Biochemist: The target is a killer toxin Kp4 domain-containing protein from an unclassified Pseudogymnoascus.

Target sequence: MRFSFPTIAVVALGACHATALGINCRGSSNCAGGVSAMSDIADAMDQGIADGNGDRFYDTGAQMACSRTIVAGWVCAFWQFADAKGTLQDGRNYVRSLQNHDCVNCGSVPLAPGNPDVTTGALTVNFVTDACCVPGPTANWCYC

Starting minibinder: YKRDYKEWLMKQKPLKAFYNKFVANEISVEEMNQMLEVIESIMEDLKTGIKELEAKGDLDEDEESQLASDKKGYEIMTDLKAKVEARLA

Computed backbone of the complex, before any changes:
């Protein structure tokens, strides 16, 4: 078994646990500084879609939207693991799954239905030190 | 140890608005006192959650993650409280 907390990754080796990590609300400990960051991410994506950018495509690791935290850093949404990628609208749909899972600030949701595992490709919302955008002084979020 | 998710969100939303005013140095003394009330309410909920999880023991991985998150949140709120109090002094 391996502990890996810079990313949401699981290498399963142990006991009756060797289950894949499905939809979850885990992330950096700094996610605690997000203050409703998942809601901000949803709002940022909704604005991008309203602006006509719903079909904008994001490769694995490219940040789609970011929320200001009350610590030094940001919470952002991005495709993670394997060759996960897709549109802004795709990302918004997966963020809805994280919202329905009661994730307040951070989390990951596998793209694969059925017996899901984040390492096969996921939409991830997590803390980062550098955001793809900086919101204006009165705003809490932005999209890229 | 389970918080009502919607109630928790609603409690936290005023904090971010106060925080933005605080860092911009555009916050009144009255607003800083209101901000402290919100911070202290959040800290009490976090403290309760930490106590409940620690008393339960034998935590699964999700519960361990929640406990770590609650402890970090308490640290963050403690630091913010000290900064607000220092400005009020």
């Amino acid at each position: 078994m391996r502990f890996s907390f810079p990313t949401i990754a699981v290498v399963a080796l142990g006991a009756c646990h060797a289950t894949a990590l499905g939809i979850n609300c885990r992330g950096s400990s700094n996610c605690a500084g997000g203050v409703s960051a998942m809601s901000d991410i949803a709002d940022a994506m909704d604005q991008g879609i309203a602006d006509g950018n719903g079909d904008r495509f994001y490769d694995t690791g490219a940040q789609m939207a970011c929320s200001r935290t009350i610590v030094a850093g940001w919470v952002c949404a991005f495709w993670q693991f394997a060759d996960a990628k897709g549109t802004l609208q795709d990302g918004r749909n997966y963020v809805r799954s994280l919202q329905n899972h009661d994730c307040v600030n951070c989390g990951s949701v596998p793209l694969a239905p059925g017996n899901p595992d984040v390492t096969t490709g996921a939409l991830t919302v997590n803390f980062v030190t550098d955001a793809c955008c900086v919101p204006g002084p009165t705003a809490n979020w932005c999209y890229c | 140890y389970k918080r009502d998710y919607k109630e928790w969100l609603m409690k936290q939303k005023p904090l971010k608005a106060f925080y933005n005013k605080f860092v911009a140095n555009e916050i009144s003394v009255e607003e800083m006192n209101q901000m402290l009330e919100v911070i202290e309410s959040i800290m009490e909920d976090l403290k309760t959650g930490i106590k409940e999880l620690e008393a339960k023991g034998d935590l699964d991985e999700d519960e361990e993650s929640q406990l770590a998150s609650d402890k970090k949140g308490y640290e963050i709120m403690t630091d913010l409280k000290a900064k607000v109090e220092a400005r009020l002094a």

Structural biologist: Every structure and outcome here is a computational prediction, unconfirmed by experiment.

Biochemist: What does the first step, Met77→Trp in the binder, do?

Structural biologist: Computed binding goes down sharply. On helix 3, Met77 only grazes target Ile70. Tryptophan reaches the target's Gly33, Ile70 and Val71 and hydrogen-bonds to Asn30, but the binder shifts, and its Leu15 and Lys16 lose contacts. The large ring may displace more than it adds.

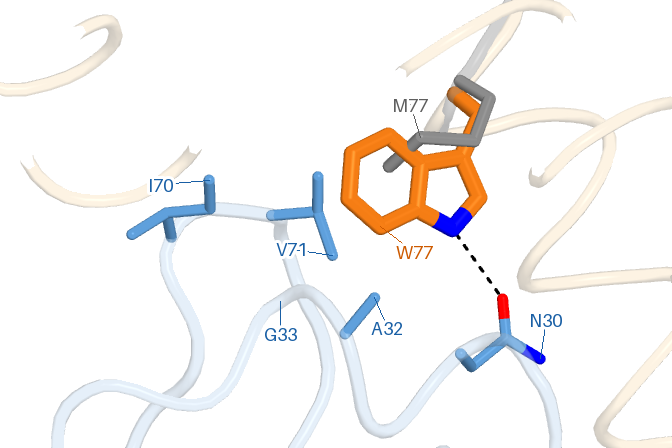
Met77→Trp near target Asn30, Gly33, Ile70 and Val71, with the old side chain gray, the new one orange and target residues blue. Throughout, dashed lines are the polar contacts of just the one model drawn; the text goes by what most predictions agree on, which may be fewer bonds.

Biochemist: Back on the starting design, what about Tyr5→Glu with Lys72→Ser?

Structural biologist: That pair is predicted to bind far worse. Tyr5, on helix 1, lies against target Asp102 and Val104, whereas glutamate brings a probably repulsive negative charge near that aspartate. On helix 3, Ser72 trades lysine's packing against target Ser29 and Ala32 for a hydrogen bond to the Ser29 backbone. The pose moves, and either mutation could be responsible.

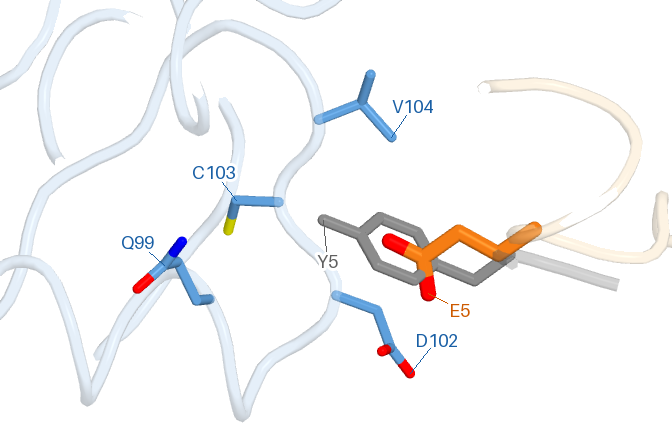
Tyr5→Glu beside target Asp102 and Val104.

Biochemist: And Lys16→Asn?

Structural biologist: It underperforms badly in silico. From helix 1, Lys16 forms a salt bridge with target Asp40 and hydrogen-bonds to the target's Ser67 and the backbone of Gly34, Val35 and Arg68. Short, neutral asparagine presumably cannot span that network, though its placement is too uncertain to describe.

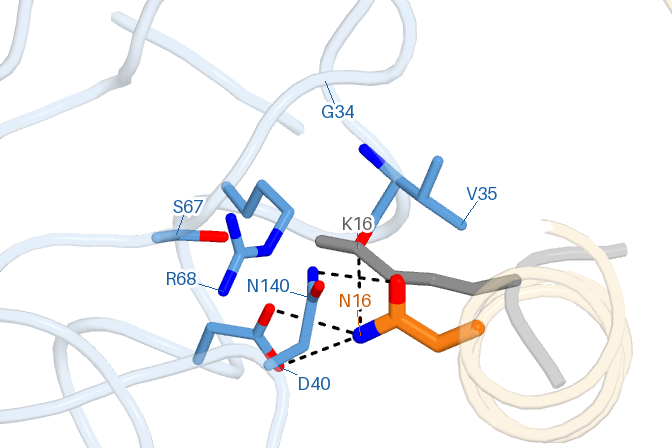
Lys16→Asn with target Gly34, Val35, Asp40, Ser67 and Arg68.

Biochemist: How do Tyr5→Asn, Leu15→Met, Ser69→Ala and Ile76→Leu fare together?

Structural biologist: Computed binding falls. Asn5 loses tyrosine's packing, and Leu76, on helix 3, keeps target Ala32 and Val71 but lets go of Ile70. Met15 still meets target Val35, and position 69 remains marginal. The shifted binder gains contacts through its N-terminus, which may not repay the lost packing, but no single mutation can be blamed.

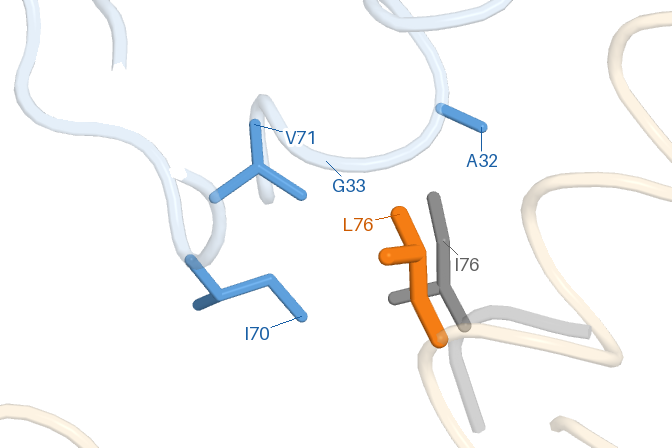
Ile76→Leu near target Ala32, Ile70 and Val71.

Biochemist: What happens with Gly73→Ile?

Structural biologist: It is predicted to bind much worse. Isoleucine on helix 3 rests against target Ala32, which glycine hardly reaches. However, binder Glu61 and Asp62 lose their salt bridges to target Arg26, and binder Leu15 leaves target Val35. Branching so near the backbone may fit poorly here.

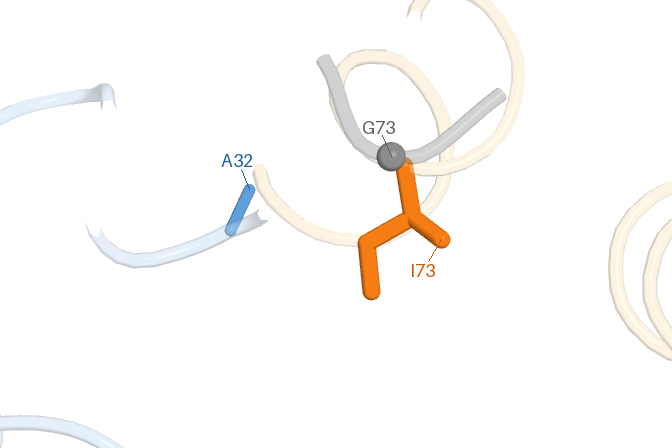
Gly73→Ile next to target Ala32.

Biochemist: What about Leu9→Lys?

Structural biologist: It underperforms in silico. Leu9, on helix 1, sits against target Ser36, while lysine only brushes that serine and Val104. Binder Gln12 gains a hydrogen bond to the Ser36 backbone, apparently too little to replace leucine's packing.

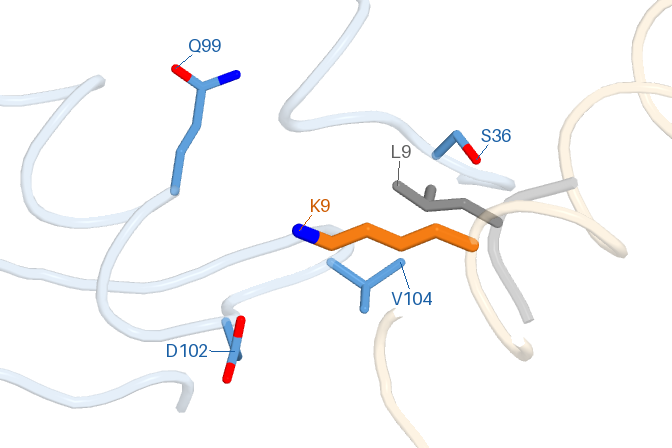
Leu9→Lys with target Ser36 and Val104.

Biochemist: And Lys72→Gly?

Structural biologist: Computed binding drops, so the starting sequence remains the working design. Lysine's long chain lies along target Ser29 and Ala32, and glycine leaves only a faint touch on Ala32. It may also loosen helix 3.

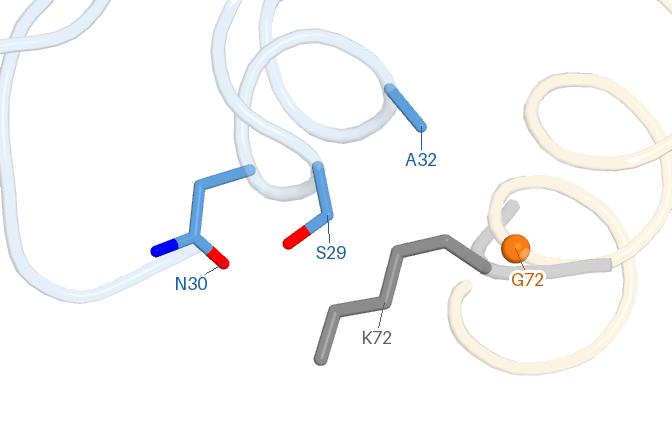
Lys72→Gly near target Ser29, Asn30 and Ala32.

Biochemist: What does Ser69→Met do?

Structural biologist: It is predicted to bind better and becomes the working design. Serine on helix 3 scarcely reaches target Ala32, whereas methionine settles against the target's Arg26, Gly27 and Cys31. Its flexible, nonpolar chain probably covers surface that serine leaves open. The pose adjusts, with binder Glu61 now packing against Arg26 instead of forming a salt bridge.

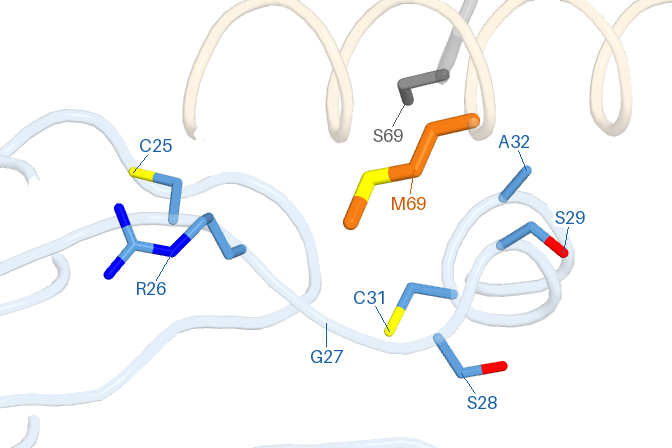
Ser69→Met among target Arg26, Gly27, Cys31 and Ala32.

Biochemist: On that background, how about Tyr19→His with Met43→Lys?

Structural biologist: Computed binding is essentially unchanged, and neither is kept. Either ring at position 19, on helix 1, leans on target Ile70, suggesting that the smaller one suffices. Position 43, on helix 2, makes no lasting target contact either way.

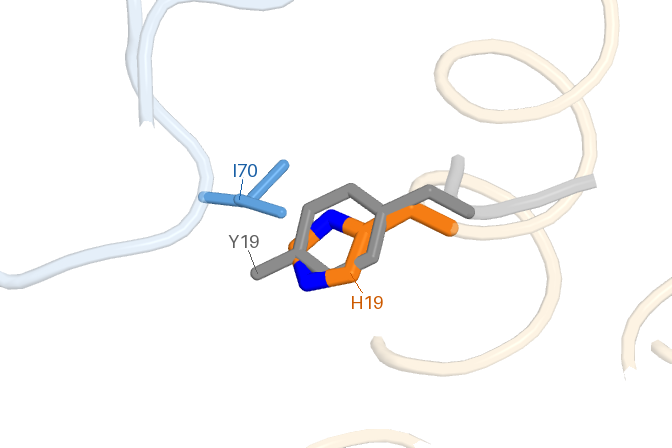
Tyr19→His beside target Ile70.

Biochemist: And Lys2→Thr with Glu61→Ser?

Structural biologist: This step underperforms in silico. In the binder's N-terminal loop, threonine loses lysine's hydrogen bond to the backbone of target His101. On helix 3, Ser61 gives up most of the contact with target Arg26, and the pose shifts. Either shortened side chain could account for the decline.

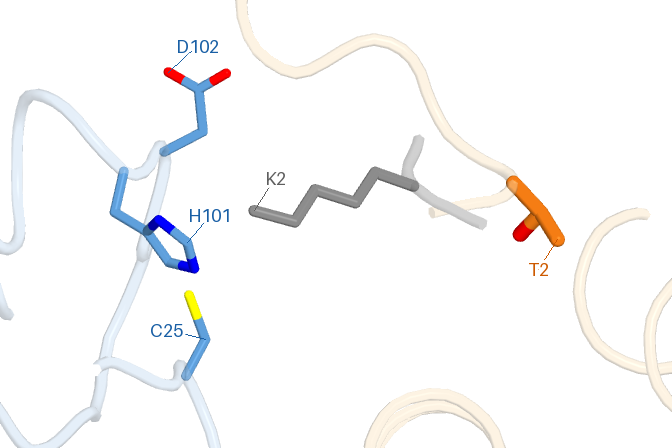
Lys2→Thr near target Cys25, His101 and Asp102.

Biochemist: What comes of Leu9→Phe, Asp45→Thr, Lys47→Glu and Ala86→Glu?

Structural biologist: Computed binding goes down steeply. Phe9 packs against target Ser36, which leucine only skims in the working design, and the other positions, on helices 2 and 3, stay off the interface. The contacts don't explain this loss.

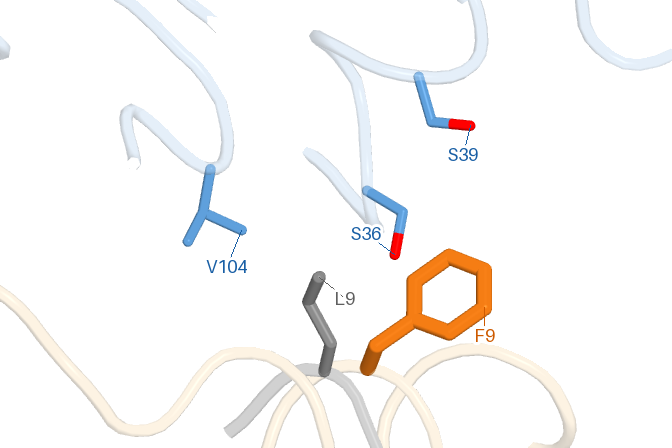
Leu9→Phe with target Ser36, Ser39 and Val104.

Biochemist: What about Tyr1→Met, Tyr19→His, Asp45→Ile and Gly73→Phe?

Structural biologist: The combination outperforms the working design in silico, and all four carry forward. Phe73 spans target Ala32 and Val35, His19 keeps the contact with target Ile70, and positions 1 and 45 stay clear of the target. As the binder shifts, its Tyr5 engages target Cys103 and its Glu61 regains the salt bridge, while its Gln12 and Ser65 lose packing. A flat ring may suit this nonpolar patch better than isoleucine does, but the gain belongs to the whole set.

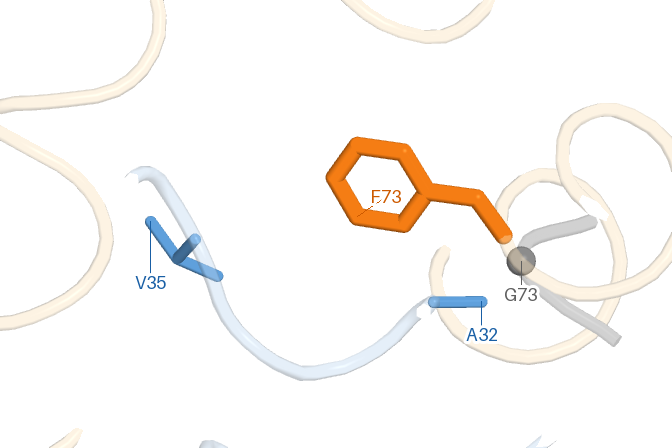
Gly73→Phe beside target Ala32 and Val35.

Biochemist: And Met10→Ala?

Structural biologist: It is predicted to bind worse. Neither residue at this helix 1 position touches the target consistently, so the contacts offer no explanation.

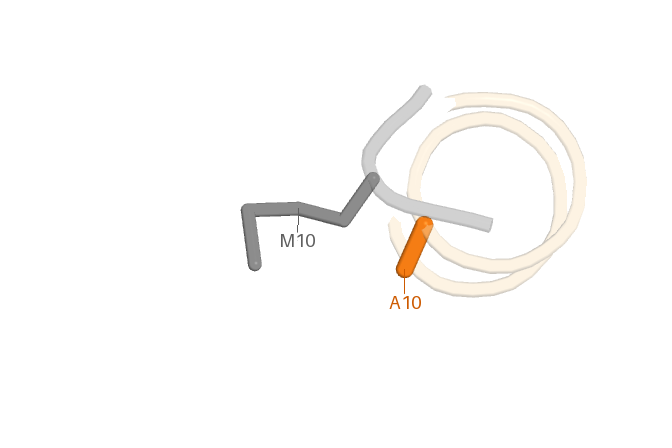
Met10→Ala, with no target residue close enough to draw.

Biochemist: How do Leu9→Gly, Glu61→Leu, Asp62→Glu and Met69→Phe do?

Structural biologist: Together they lower computed binding. The salt bridges to target Arg26 disappear, as Leu61 hardly meets it and Glu62 hydrogen-bonds to target His101 instead. Gly9 swaps packing against target Ser36 for a backbone hydrogen bond. Phe69 covers target Arg26, Gly27 and Cys31, where methionine currently meets Cys31 and Ala32. Lost charge pairing is a plausible cause, though it isn't isolated.

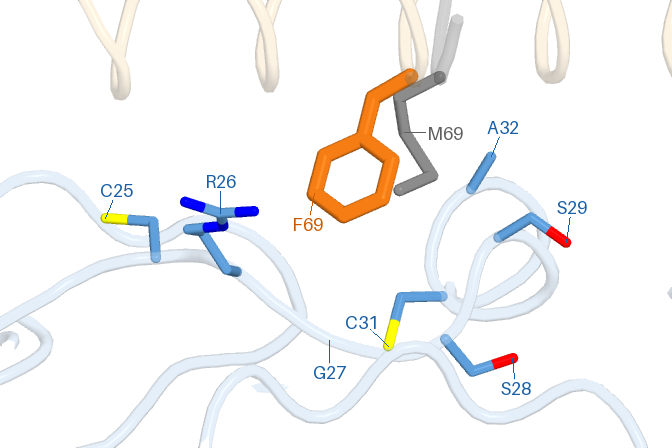
Met69→Phe among target Arg26, Gly27, Cys31 and Ala32.

Biochemist: What about Lys16→Asn paired with Glu61→Trp?

Structural biologist: The pair underperforms in silico. Asn16 holds on to target Val35 and Asn140 but loses Gly34, Asp40, Ser67 and Arg68. Trp61 lies against target Arg26 without pairing with its charge. Binder Lys13 finds a salt bridge to target Asp43, yet the new contacts seem unable to make up for those removed.

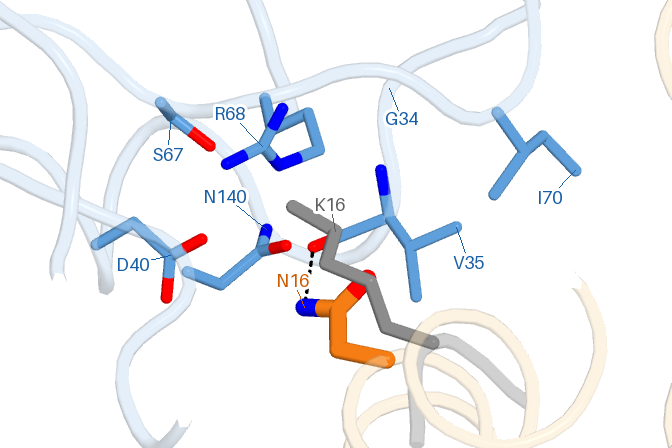
Lys16→Asn with target Val35, Asp40, Ser67, Arg68 and Asn140.

Biochemist: And Pro14→Lys with Lys81→Tyr?

Structural biologist: Computed binding goes up, and both join the working design. Neither position has a stable target contact before or after. Replacing proline may make helix 1 more regular, which would fit binder Gln12 now meeting target Val35 and Ser36, and binder Lys16 reaching target Ile70. Binder Tyr5 and Met69 give up some contact, however, and Tyr81 on helix 3 may also contribute to the gain.

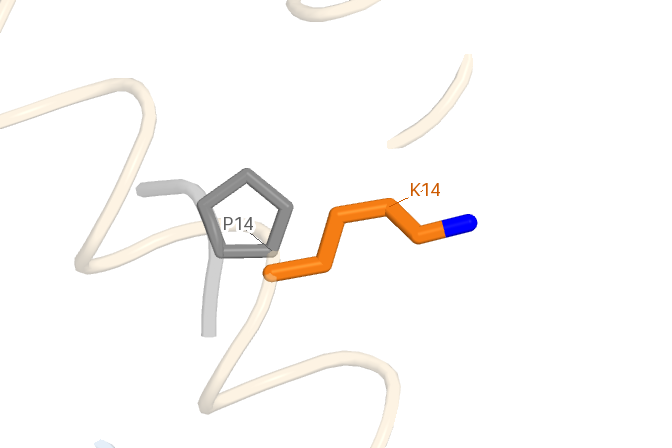
Pro14→Lys, with no target residue near enough to show.

Biochemist: What does Tyr5→His do?

Structural biologist: It is predicted to bind about equally well, and tyrosine stays. Histidine retains the packing against target Asp102 but loses Val104, so a ring beside the aspartate may be enough.

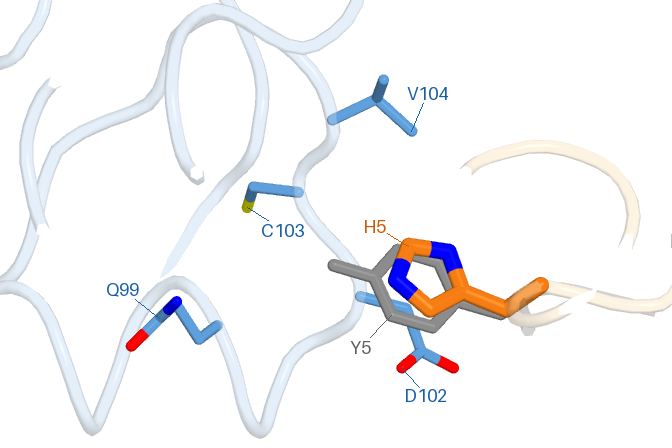
Tyr5→His near target Asp102 and Val104.

Biochemist: And Ile45→Glu with Phe73→Gly?

Structural biologist: Computed binding holds roughly level, and neither is adopted. Position 45 remains off the interface. Gly73 surrenders the packing against target Ala32 and Val35, while binder Lys72 picks up target Asn30. This cautions against crediting phenylalanine alone for the earlier gain.

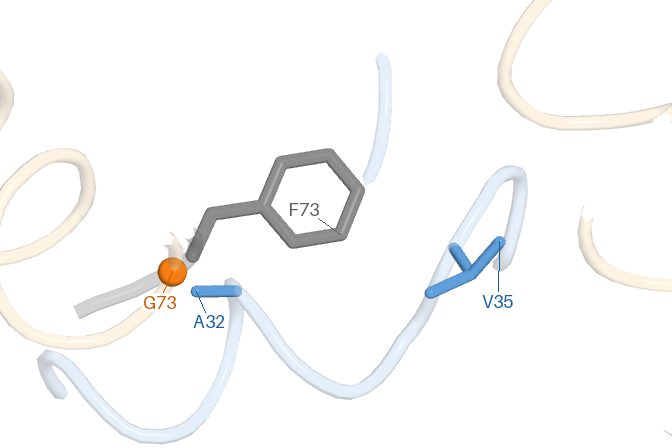
Phe73→Gly beside target Ala32 and Val35.

Biochemist: Which design comes out best overall?

Structural biologist: The working design, carrying Tyr1→Met, Pro14→Lys, Tyr19→His, Asp45→Ile, Ser69→Met, Gly73→Phe and Lys81→Tyr. It is predicted to bind far better than the start, with a confidently modelled interface.

Its sequence is: MKRDYKEWLMKQKKLKAFHNKFVANEISVEEMNQMLEVIESIMEILKTGIKELEAKGDLDEDEESQLAMDKKFYEIMTDLYAKVEARLA

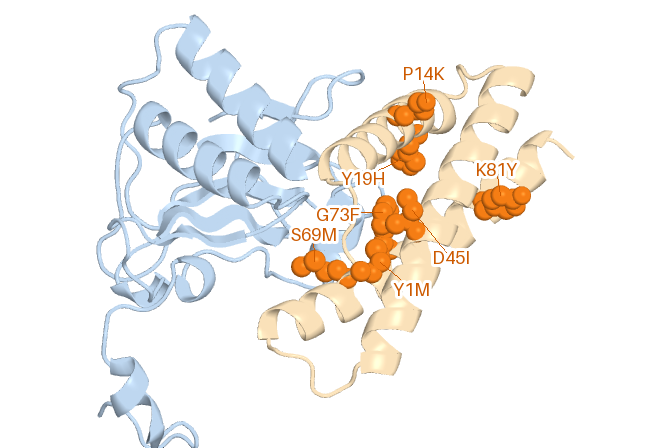
The final complex, with the target pale blue, the binder pale orange and side chains that differ from the start as orange spheres.

Biochemist: So what does this target want from a binder?

Structural biologist: The predictions favor an interface built on helices 1 and 3. On helix 1, they favor long, positive Lys16 reaching target Asp40 and the nearby backbone, leucine at position 9 by target Ser36, and rings at 5 and 19 against target Asp102 and Ile70. Tyrosine or histidine appears to serve at either.

On helix 3, the clearest gain is methionine at 69, against the target's Arg26, Gly27 and Cys31. The favored designs also keep acidic residues at 61 and 62 facing target Arg26, lysine at 72 along target Ala32, and isoleucine at 76 against target Ile70 and Val71, although 61, 62 and 76 never change alone. Position 73 accepts glycine or phenylalanine.

The predictions disfavor tryptophan at 77, isoleucine at 73, lysine at 9, shortening Lys16 or Lys72, and probably a negative charge beside target Asp102. Away from the interface, they favor keeping the binder's Met10 and taking Lys14 and Tyr81 as a pair. Added bulk seems to pay only when the binder's main contacts survive it.